# Mutating a minibinder against an Xcc1710-like protein

The target was an Xcc1710-like domain-containing protein from Pseudomonadota.

Target sequence: MKLHQTPRPTIPLITGFGDGYLQIGERRVTRSVLIGPGVLREDWGRSALAQLTSDDFADIVAMQVQILLLGTGPNQQFPHPSLLRTLIAAGIGVEVMDTLAAARTYNILVAEGRAVAAALLLPDAAP

Starting binder: GYEEYYENYGWASLSLKNQKHLLKIFDLIDAGGEEDIKEAIRIFNKLSPKAQKLVELIYKQYYQ

Predicted complex (target, then binder):
């Protein structure tokens, strides 16, 4: 008899970092991506912070994470707070950094057992 | 390194309460009425220096 077991979702890990891509498990991801417990969405977001809207974050509330790591591309950019309105209302802490830093932080927080999602922009190079 | 990224971004050190205050400030600025701006300034003046600097950086980026 199993008295009490809580199912644990599969948590993707970022296994490699390169110019213009992330390796996530067996996948080489070259476009902006949303990852977290039971989630790997390669169709998430846009290529740049300025193109995101609050709708891009709507599904993150349902992931029930404590922290969202927002990777803003090769350099840190500051999002307008209205972009994060639904996350703030849901009590999800948002951490903003460049994408490589966010990817490394994500792995650390996952290893610590934290409930974390990462929304990682992989933007086009500037013309 | 890693700690340098957190220090430089400022946002990561803000409590959720301060993030709510930042959102309120910019909602008031966007509303743009005389009383809205007065309230935005009132909230701004009560923020920590780190939060005030972040408001200023966001304002410069999006409103100037």
């Amino acid at each position: 008899m199993k008295l009490h077991q809580t199912p644990r979702p599969t948590i993707p890990l970022i296994t490699g970092f390169g110019d213009g891509y992330l390796q996530i498990g067996e996948r080489r991801v070259t476009r902006s991506v949303l990852i977290g417990p039971g989630v790997l969405r390669e169709d998430w977001g846009r290529s740049a912070l300025a193109q995101l809207t609050s709708d891009d974050f709507a599904d993150i509330v349902a992931m029930q994470v404590q922290i969202l790591l927002l990777g803003t591309g090769p350099n840190q950019q500051f999002p307008h707070p209205s972009l994060l309105r639904t996350l703030i209302a849901a009590g999800i802490g948002v951490e903003v950094m460049d994408t490589l830093a966010a990817a490394r932080t994500y792995n650390i927080l996952v290893a610590e057992g934290r409930a974390v999602a990462a929304a990682l922009l992989l933007p086009d190079a500037a013309p | 390194g890693y700690e340098e990224y957190y220090e430089n971004y400022g946002w990561a050190s803000l409590s959720l309460k301060n993030q709510k205050h930042l959102l309120k400030i910019f909602d008031l600025i966007d509303a743009g009425g005389e009383e809205d701006i007065k309230e935005a300034i009132r909230i701004f003046n009560k923020l920590s220096p780190k939060a005030q600097k972040l408001v200023e950086l966001i304002y410069k980026q999006y409103y100037q």

All structures and binding outcomes here were computed, not measured.

## Round 1

Introduced into the starting binder, Lys20 to Ser, Leu22 to Val and Asp27 to Asn produced a large predicted loss in binding. The variant could not be placed reliably. In helix 1, Lys20 had rested against target Ile88, Leu22 had grazed target Pro81, and Asp27 had salt-bridged to target Arg85. Neutral Asn cannot form that bridge, though any of the mutations could have been responsible.

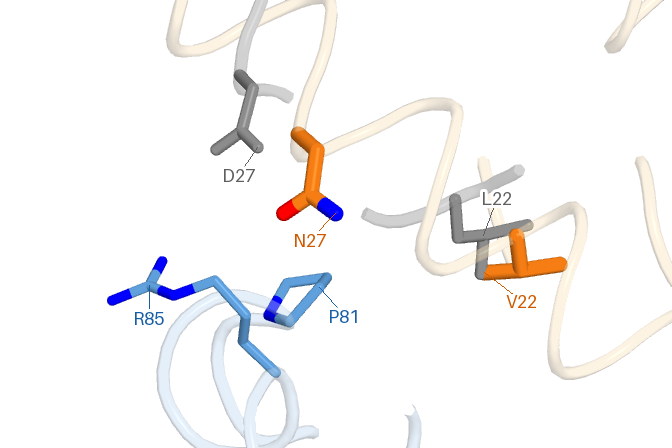
Asp27 to Asn and Leu22 to Val near Pro81 and Arg85, with old side chains gray, new ones orange and target residues blue. These views use one predicted model apiece and draw its polar contacts as dashes; the description keeps to bonds found in a majority of the models.

## Round 2

Lys20 to Arg, Asp30 to Ile and Tyr63 to Trp pushed predicted binding sharply downward. No dependable complex emerged. Tyr63, in helix 3, had hydrogen-bonded to target His80, which Asp30 also brushed. Trp lacks Tyr's hydroxyl, making it one suspect.

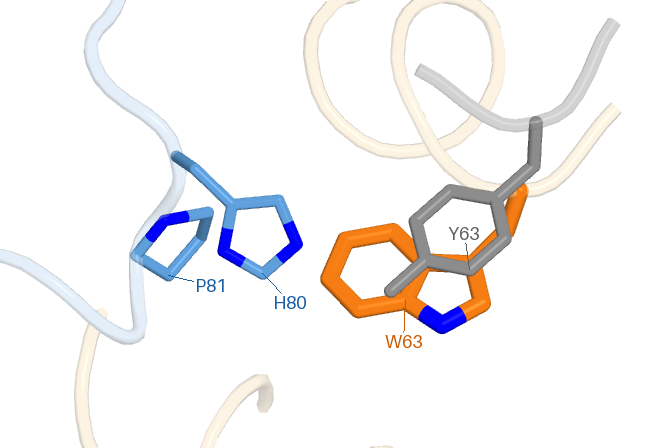
Tyr63 to Trp beside target His80 and Pro81.

## Round 3

With Trp11 to Phe, Gln19 to Met and Leu23 to Ile, predicted affinity stayed roughly put. The binder repositioned, and Phe11 lost Trp's contact with target Val96. Met19 still met target Ile88, while Ile23 kept target Pro81, Arg85 and Ile88 but not Ser82. That surviving hydrophobic contact may have sufficed.

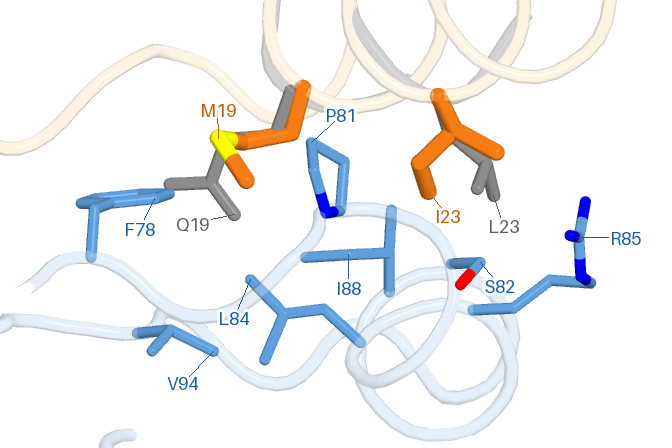
Leu23 to Ile and Gln19 to Met near target Pro81, Ser82, Arg85 and Ile88.

## Round 4

Applied to the running best, Asn8 to Lys, Gln19 to Arg and Leu23 to Met strongly disfavored binding in the model. The binder's position became uncertain. Asn8 had made no lasting contact, but Gln19 and Leu23 had both leaned on target Ile88, a nonpolar surface that may suit charged Arg poorly.

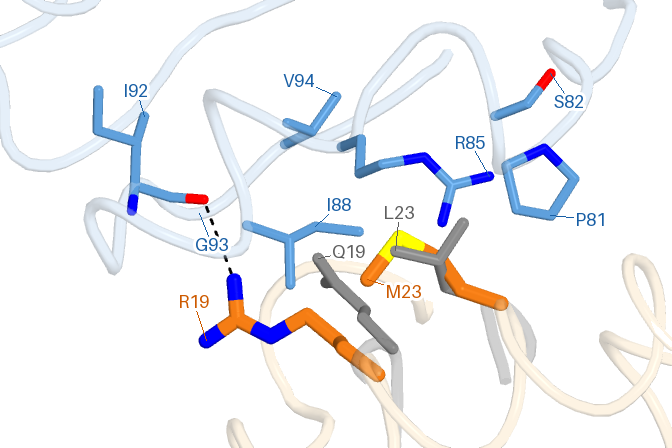
Leu23 to Met and Gln19 to Arg near target Pro81, Arg85 and Ile88.

## Round 5

Leu16 to Asn produced no net change in predicted binding, and was not kept. Leu had lain against target Ile88 and Gly91. Asn instead hydrogen-bonded to the Ile88 backbone, perhaps compensating for the lost packing.

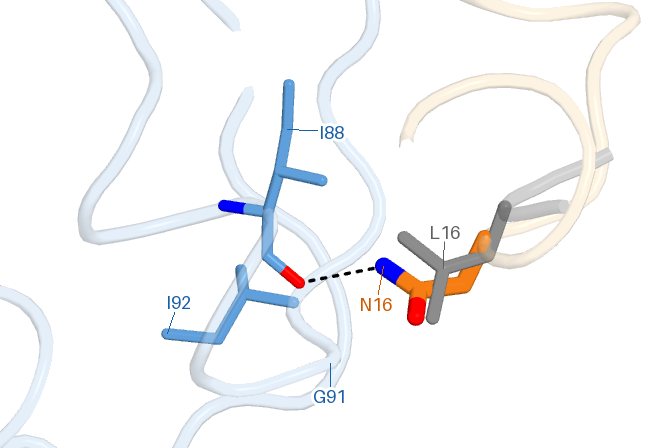
Leu16 to Asn beside target Ile88, Gly91 and Ile92.

## Round 6

Tyr5 to Asp, Asp27 to Glu and Leu57 to Phe pushed modeled binding downward. Asp5 lost Tyr's slight contact with target Ala101, but Glu27 preserved the bridge to target Arg85, and Phe57 reached target Gln77 as well as Phe78. These contacts did not explain the decline.

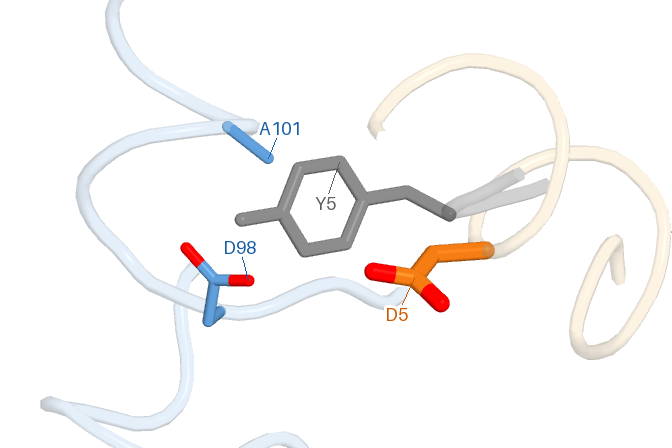
Tyr5 to Asp near target Asp98 and Ala101.

## Round 7

After Tyr2 to Leu, Phe26 to Leu and Leu54 to Tyr, expected affinity decreased. The complex could not be modeled convincingly. Tyr2 had contacted target Thr105, Phe26 target His80 and Pro81, and Leu54 target Phe78. Shrinking two aromatics while enlarging Leu54 may have spoiled the fit.

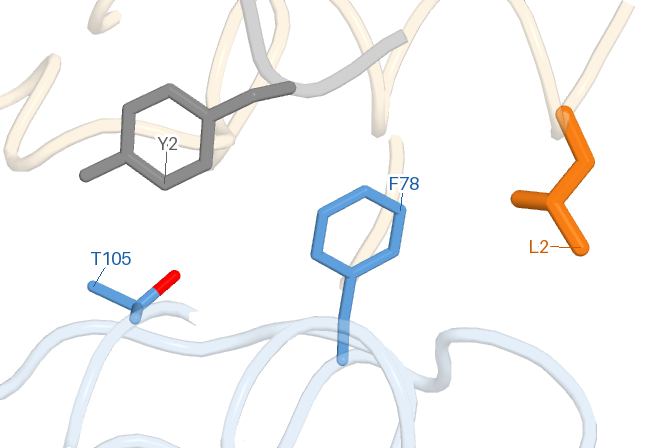
Tyr2 to Leu near target Phe78 and Thr105, with the variant superimposed on the earlier design's pose.

## Round 8

Leu16 to Asp, Phe26 to Ile and Leu57 to His heavily disfavored predicted binding. No trustworthy placement was found. Polar groups replaced leucines that had met target Ile88 and Phe78, and the ring against target His80 and Pro81 disappeared. Their separate costs were unresolved.

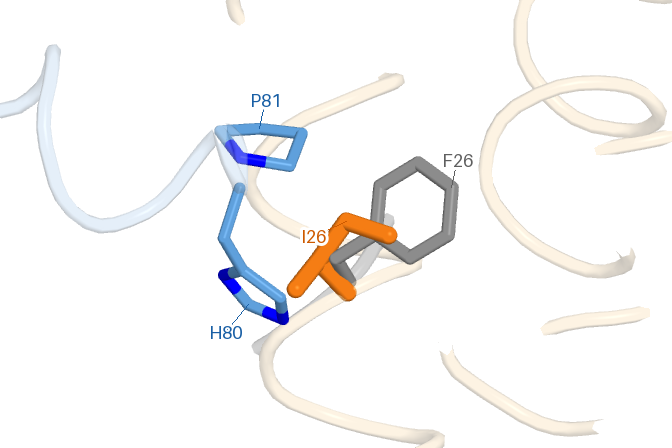
Phe26 to Ile beside target His80 and Pro81.

## Round 9

Together, Ala12 to His, Leu23 to Ile and Gln61 to Lys produced a predicted loss in binding. His12 only skimmed target Gln76, and Ile23 again missed target Ser82. Lys61 traded a glancing contact with target Phe78 for a hydrogen bond to target Gln77. Ile23 had been tolerated in round 3, casting suspicion on the other mutations.

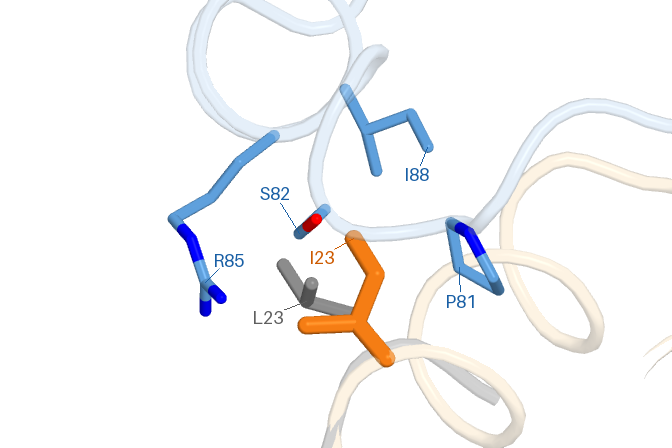
Leu23 to Ile among target Pro81, Ser82, Arg85 and Ile88.

## Round 10

Tyr5 to Leu left modeled binding essentially unmoved. Tyr had only grazed target Ala101 and Leu found no stable partner, so the ring probably contributed little in this arrangement.

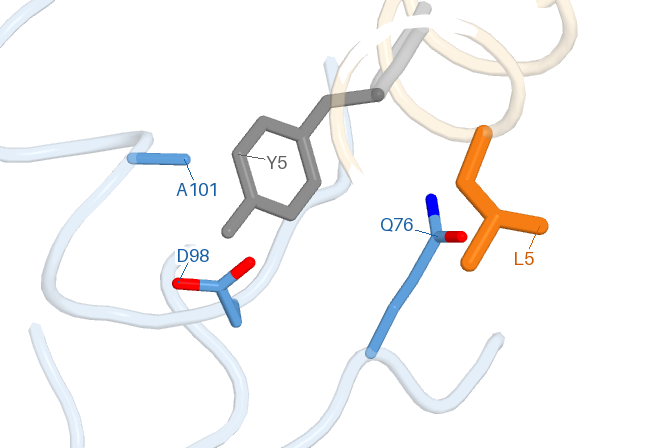
Tyr5 to Leu near target Gln76, Asp98 and Ala101.

## Round 11

With Tyr62 to Leu, predicted affinity decreased. From helix 3, Tyr had hydrogen-bonded to the backbone of target Phe78 and H​is80 while lying against Pro79 and His80 in that loop. Leu kept only the His80 packing. Helix 1 contacts also rearranged, but losing the hydroxyl and ring was the likeliest cause.

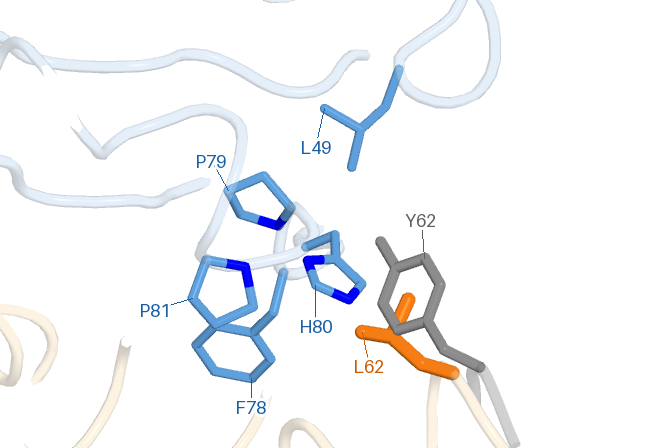
Tyr62 to Leu beside target Phe78, Pro79 and His80.

## Round 12

Leu22 to Ile favored binding in the model, and became part of the running best. Leu had scarcely reached target Pro81, whereas Ile settled against it, its branching presumably putting nonpolar bulk nearer the proline ring. Elsewhere, binder Ala12 met target Glu95 and binder Gln61 hydrogen-bonded to the target's Phe78 backbone.

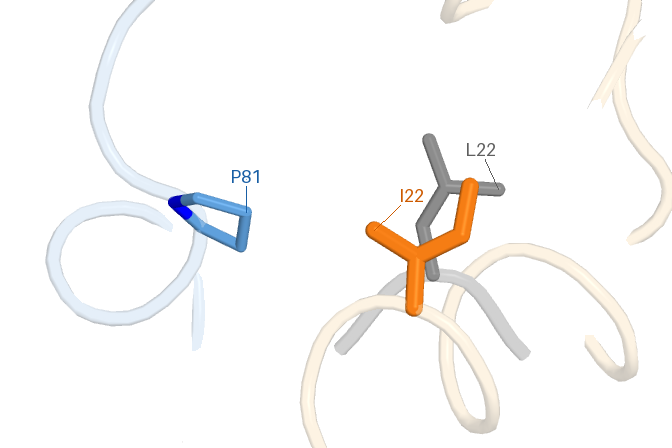
Leu22 to Ile beside target Pro81.

## Round 13

Introduced into the running best, Leu16 to Met, Ile22 to Leu and Tyr63 to Trp produced a large predicted loss. The binder had no reliable placement. These mutations undid the previous gain, altered a contact with target Ile88 and removed the hydroxyl near target His80. Trp63 had also accompanied round 2's decline, but was never tested alone.

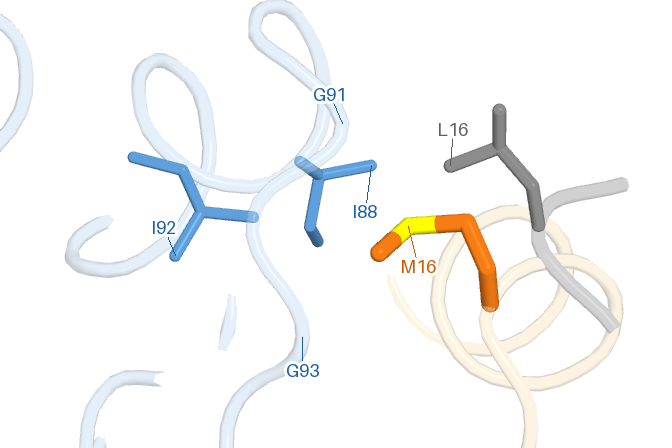
Leu16 to Met near target Ile88, Gly91, Ile92 and Gly93.

## Round 14

Leu16 to Glu moved predicted binding neither way. Glu gave up Leu's contact with target Ile88 without finding another. As with Asn earlier, hydrophobicity here appeared dispensable.

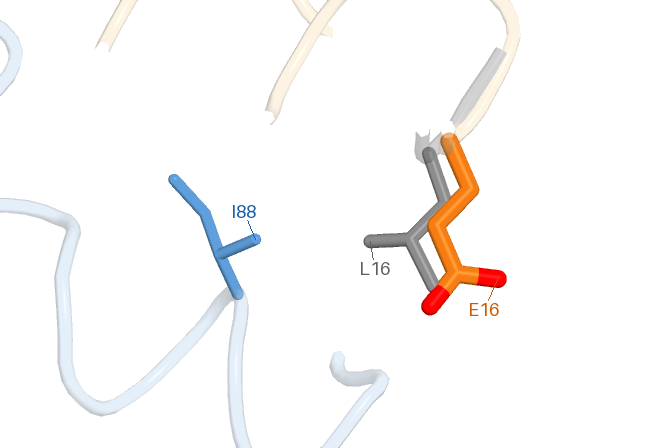
Leu16 to Glu beside target Ile88.

## Round 15

With Gln61 to His, expected affinity stayed about level. Gln had rested against target Phe78 and hydrogen-bonded to its backbone, whereas His merely brushed it. Either that bond mattered little, or new contacts, such as binder Trp11 with target Pro81, compensated.

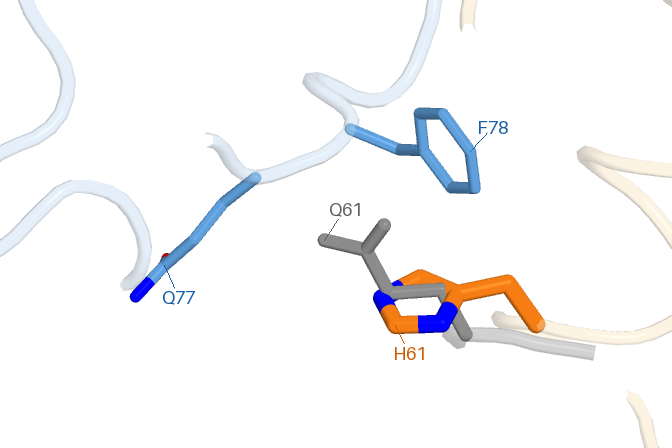
Gln61 to His beside target Gln77 and Phe78.

## Round 16

Applied to the running best, Gln61 to Lys disfavored predicted binding. Lys made only faint contact with target Leu49, Gln77 and Phe78. Since His had lost the same hydrogen bond harmlessly, the trouble was perhaps a long, charged side chain beside largely nonpolar neighbors. Lys61 may also have contributed in round 9.

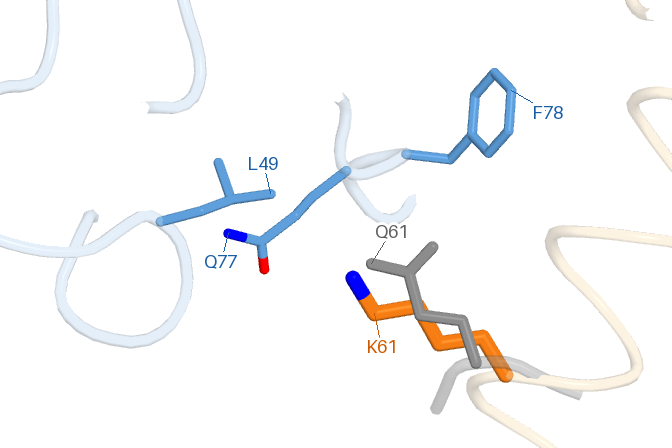
Gln61 to Lys near target Leu49, Gln77 and Phe78.

## Round 17

Trp11 to Lys, Ala12 to Tyr and Ser15 to Phe produced a predicted gain in binding, and all were carried forward. The binder reseated itself. Trp11 had covered target Leu84, Ile88 and Val94, whereas Lys only skimmed target Gln76. Phe15, replacing a Ser with no lasting contact, nestled among target Phe78, Leu84, Val94 and Val96. Tyr12 lay against target Met97 instead of Glu95, and binder Tyr6 gained a hydrogen bond to target Glu112. Phe15 plausibly filled the hydrophobic patch better than Trp11 had, although no mutation was isolated.

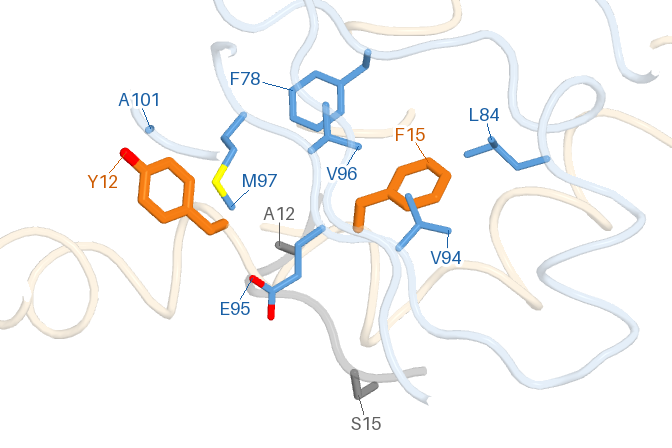
Ser15 to Phe and Ala12 to Tyr near target Phe78, Leu84, Val94, Val96 and Met97, with the old binder superimposed on the new pose.

## Round 18

Gly1 to Phe pushed modeled binding downward. The terminal Gly had lightly touched target Ile108, while Phe found no consistent partner. Leaving a hydrophobic ring exposed may have been costly, but the contacts offered little explanation.

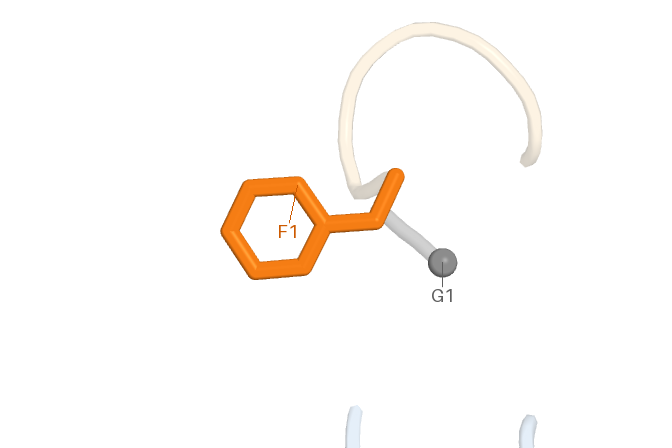
Gly1 to Phe, with the old binder superimposed on the new pose and no target residue close enough to draw.

## What the predictions favor

The overall best came from round 17 and carried Lys11, Tyr12, Phe15 and Ile22. It was predicted to bind far better than the starting design, with a confidently modeled interface.

Final binder: GYEEYYENYGKYSLFLKNQKHILKIFDLIDAGGEEDIKEAIRIFNKLSPKAQKLVELIYKQYYQ

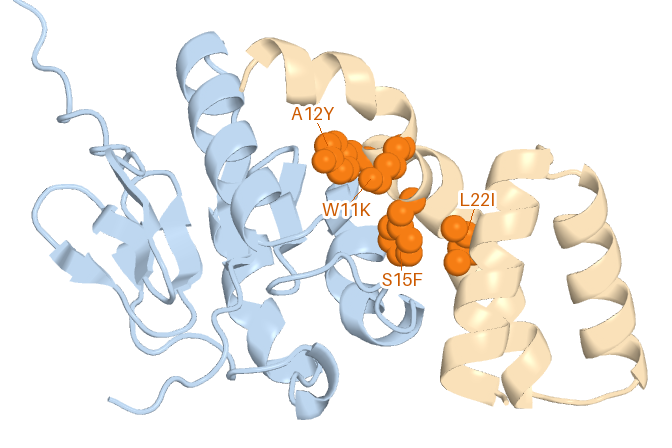
The final complex, with the target pale blue, the binder pale orange and side chains that differ from the start as orange spheres.

The predictions favor nonpolar side chains along binder helix 1: Phe15 in the target's Phe78, Leu84, Val94 and Val96 patch, Tyr12 against target Met97, and Ile22, Leu23 and Phe26 around target Pro81. Of these, only Ile22 was tested alone. In helix 3, Leu54 and Ile58 cover target Phe78.

Polar contacts complete the modeled interface. The clearest preference is for Tyr62, whose hydroxyl reaches the backbone of the target's Phe78–His80 loop. Tyr63 hydrogen-bonds to target His80, and an acidic residue at 27 pairs with target Arg85. Binder Tyr5 and Tyr6 bond to target Glu95 and Glu112, while Gln19 and the Leu16 backbone bond to the target backbone at Val94. Position 16 tolerated polar side chains, at least before the binder reseated.

The predictions argue against Leu62, Lys61 and Phe1 in the binder. More tentatively, since these came only in combinations, they discourage Trp63, removing the ring at 26 and neutralizing Asp27.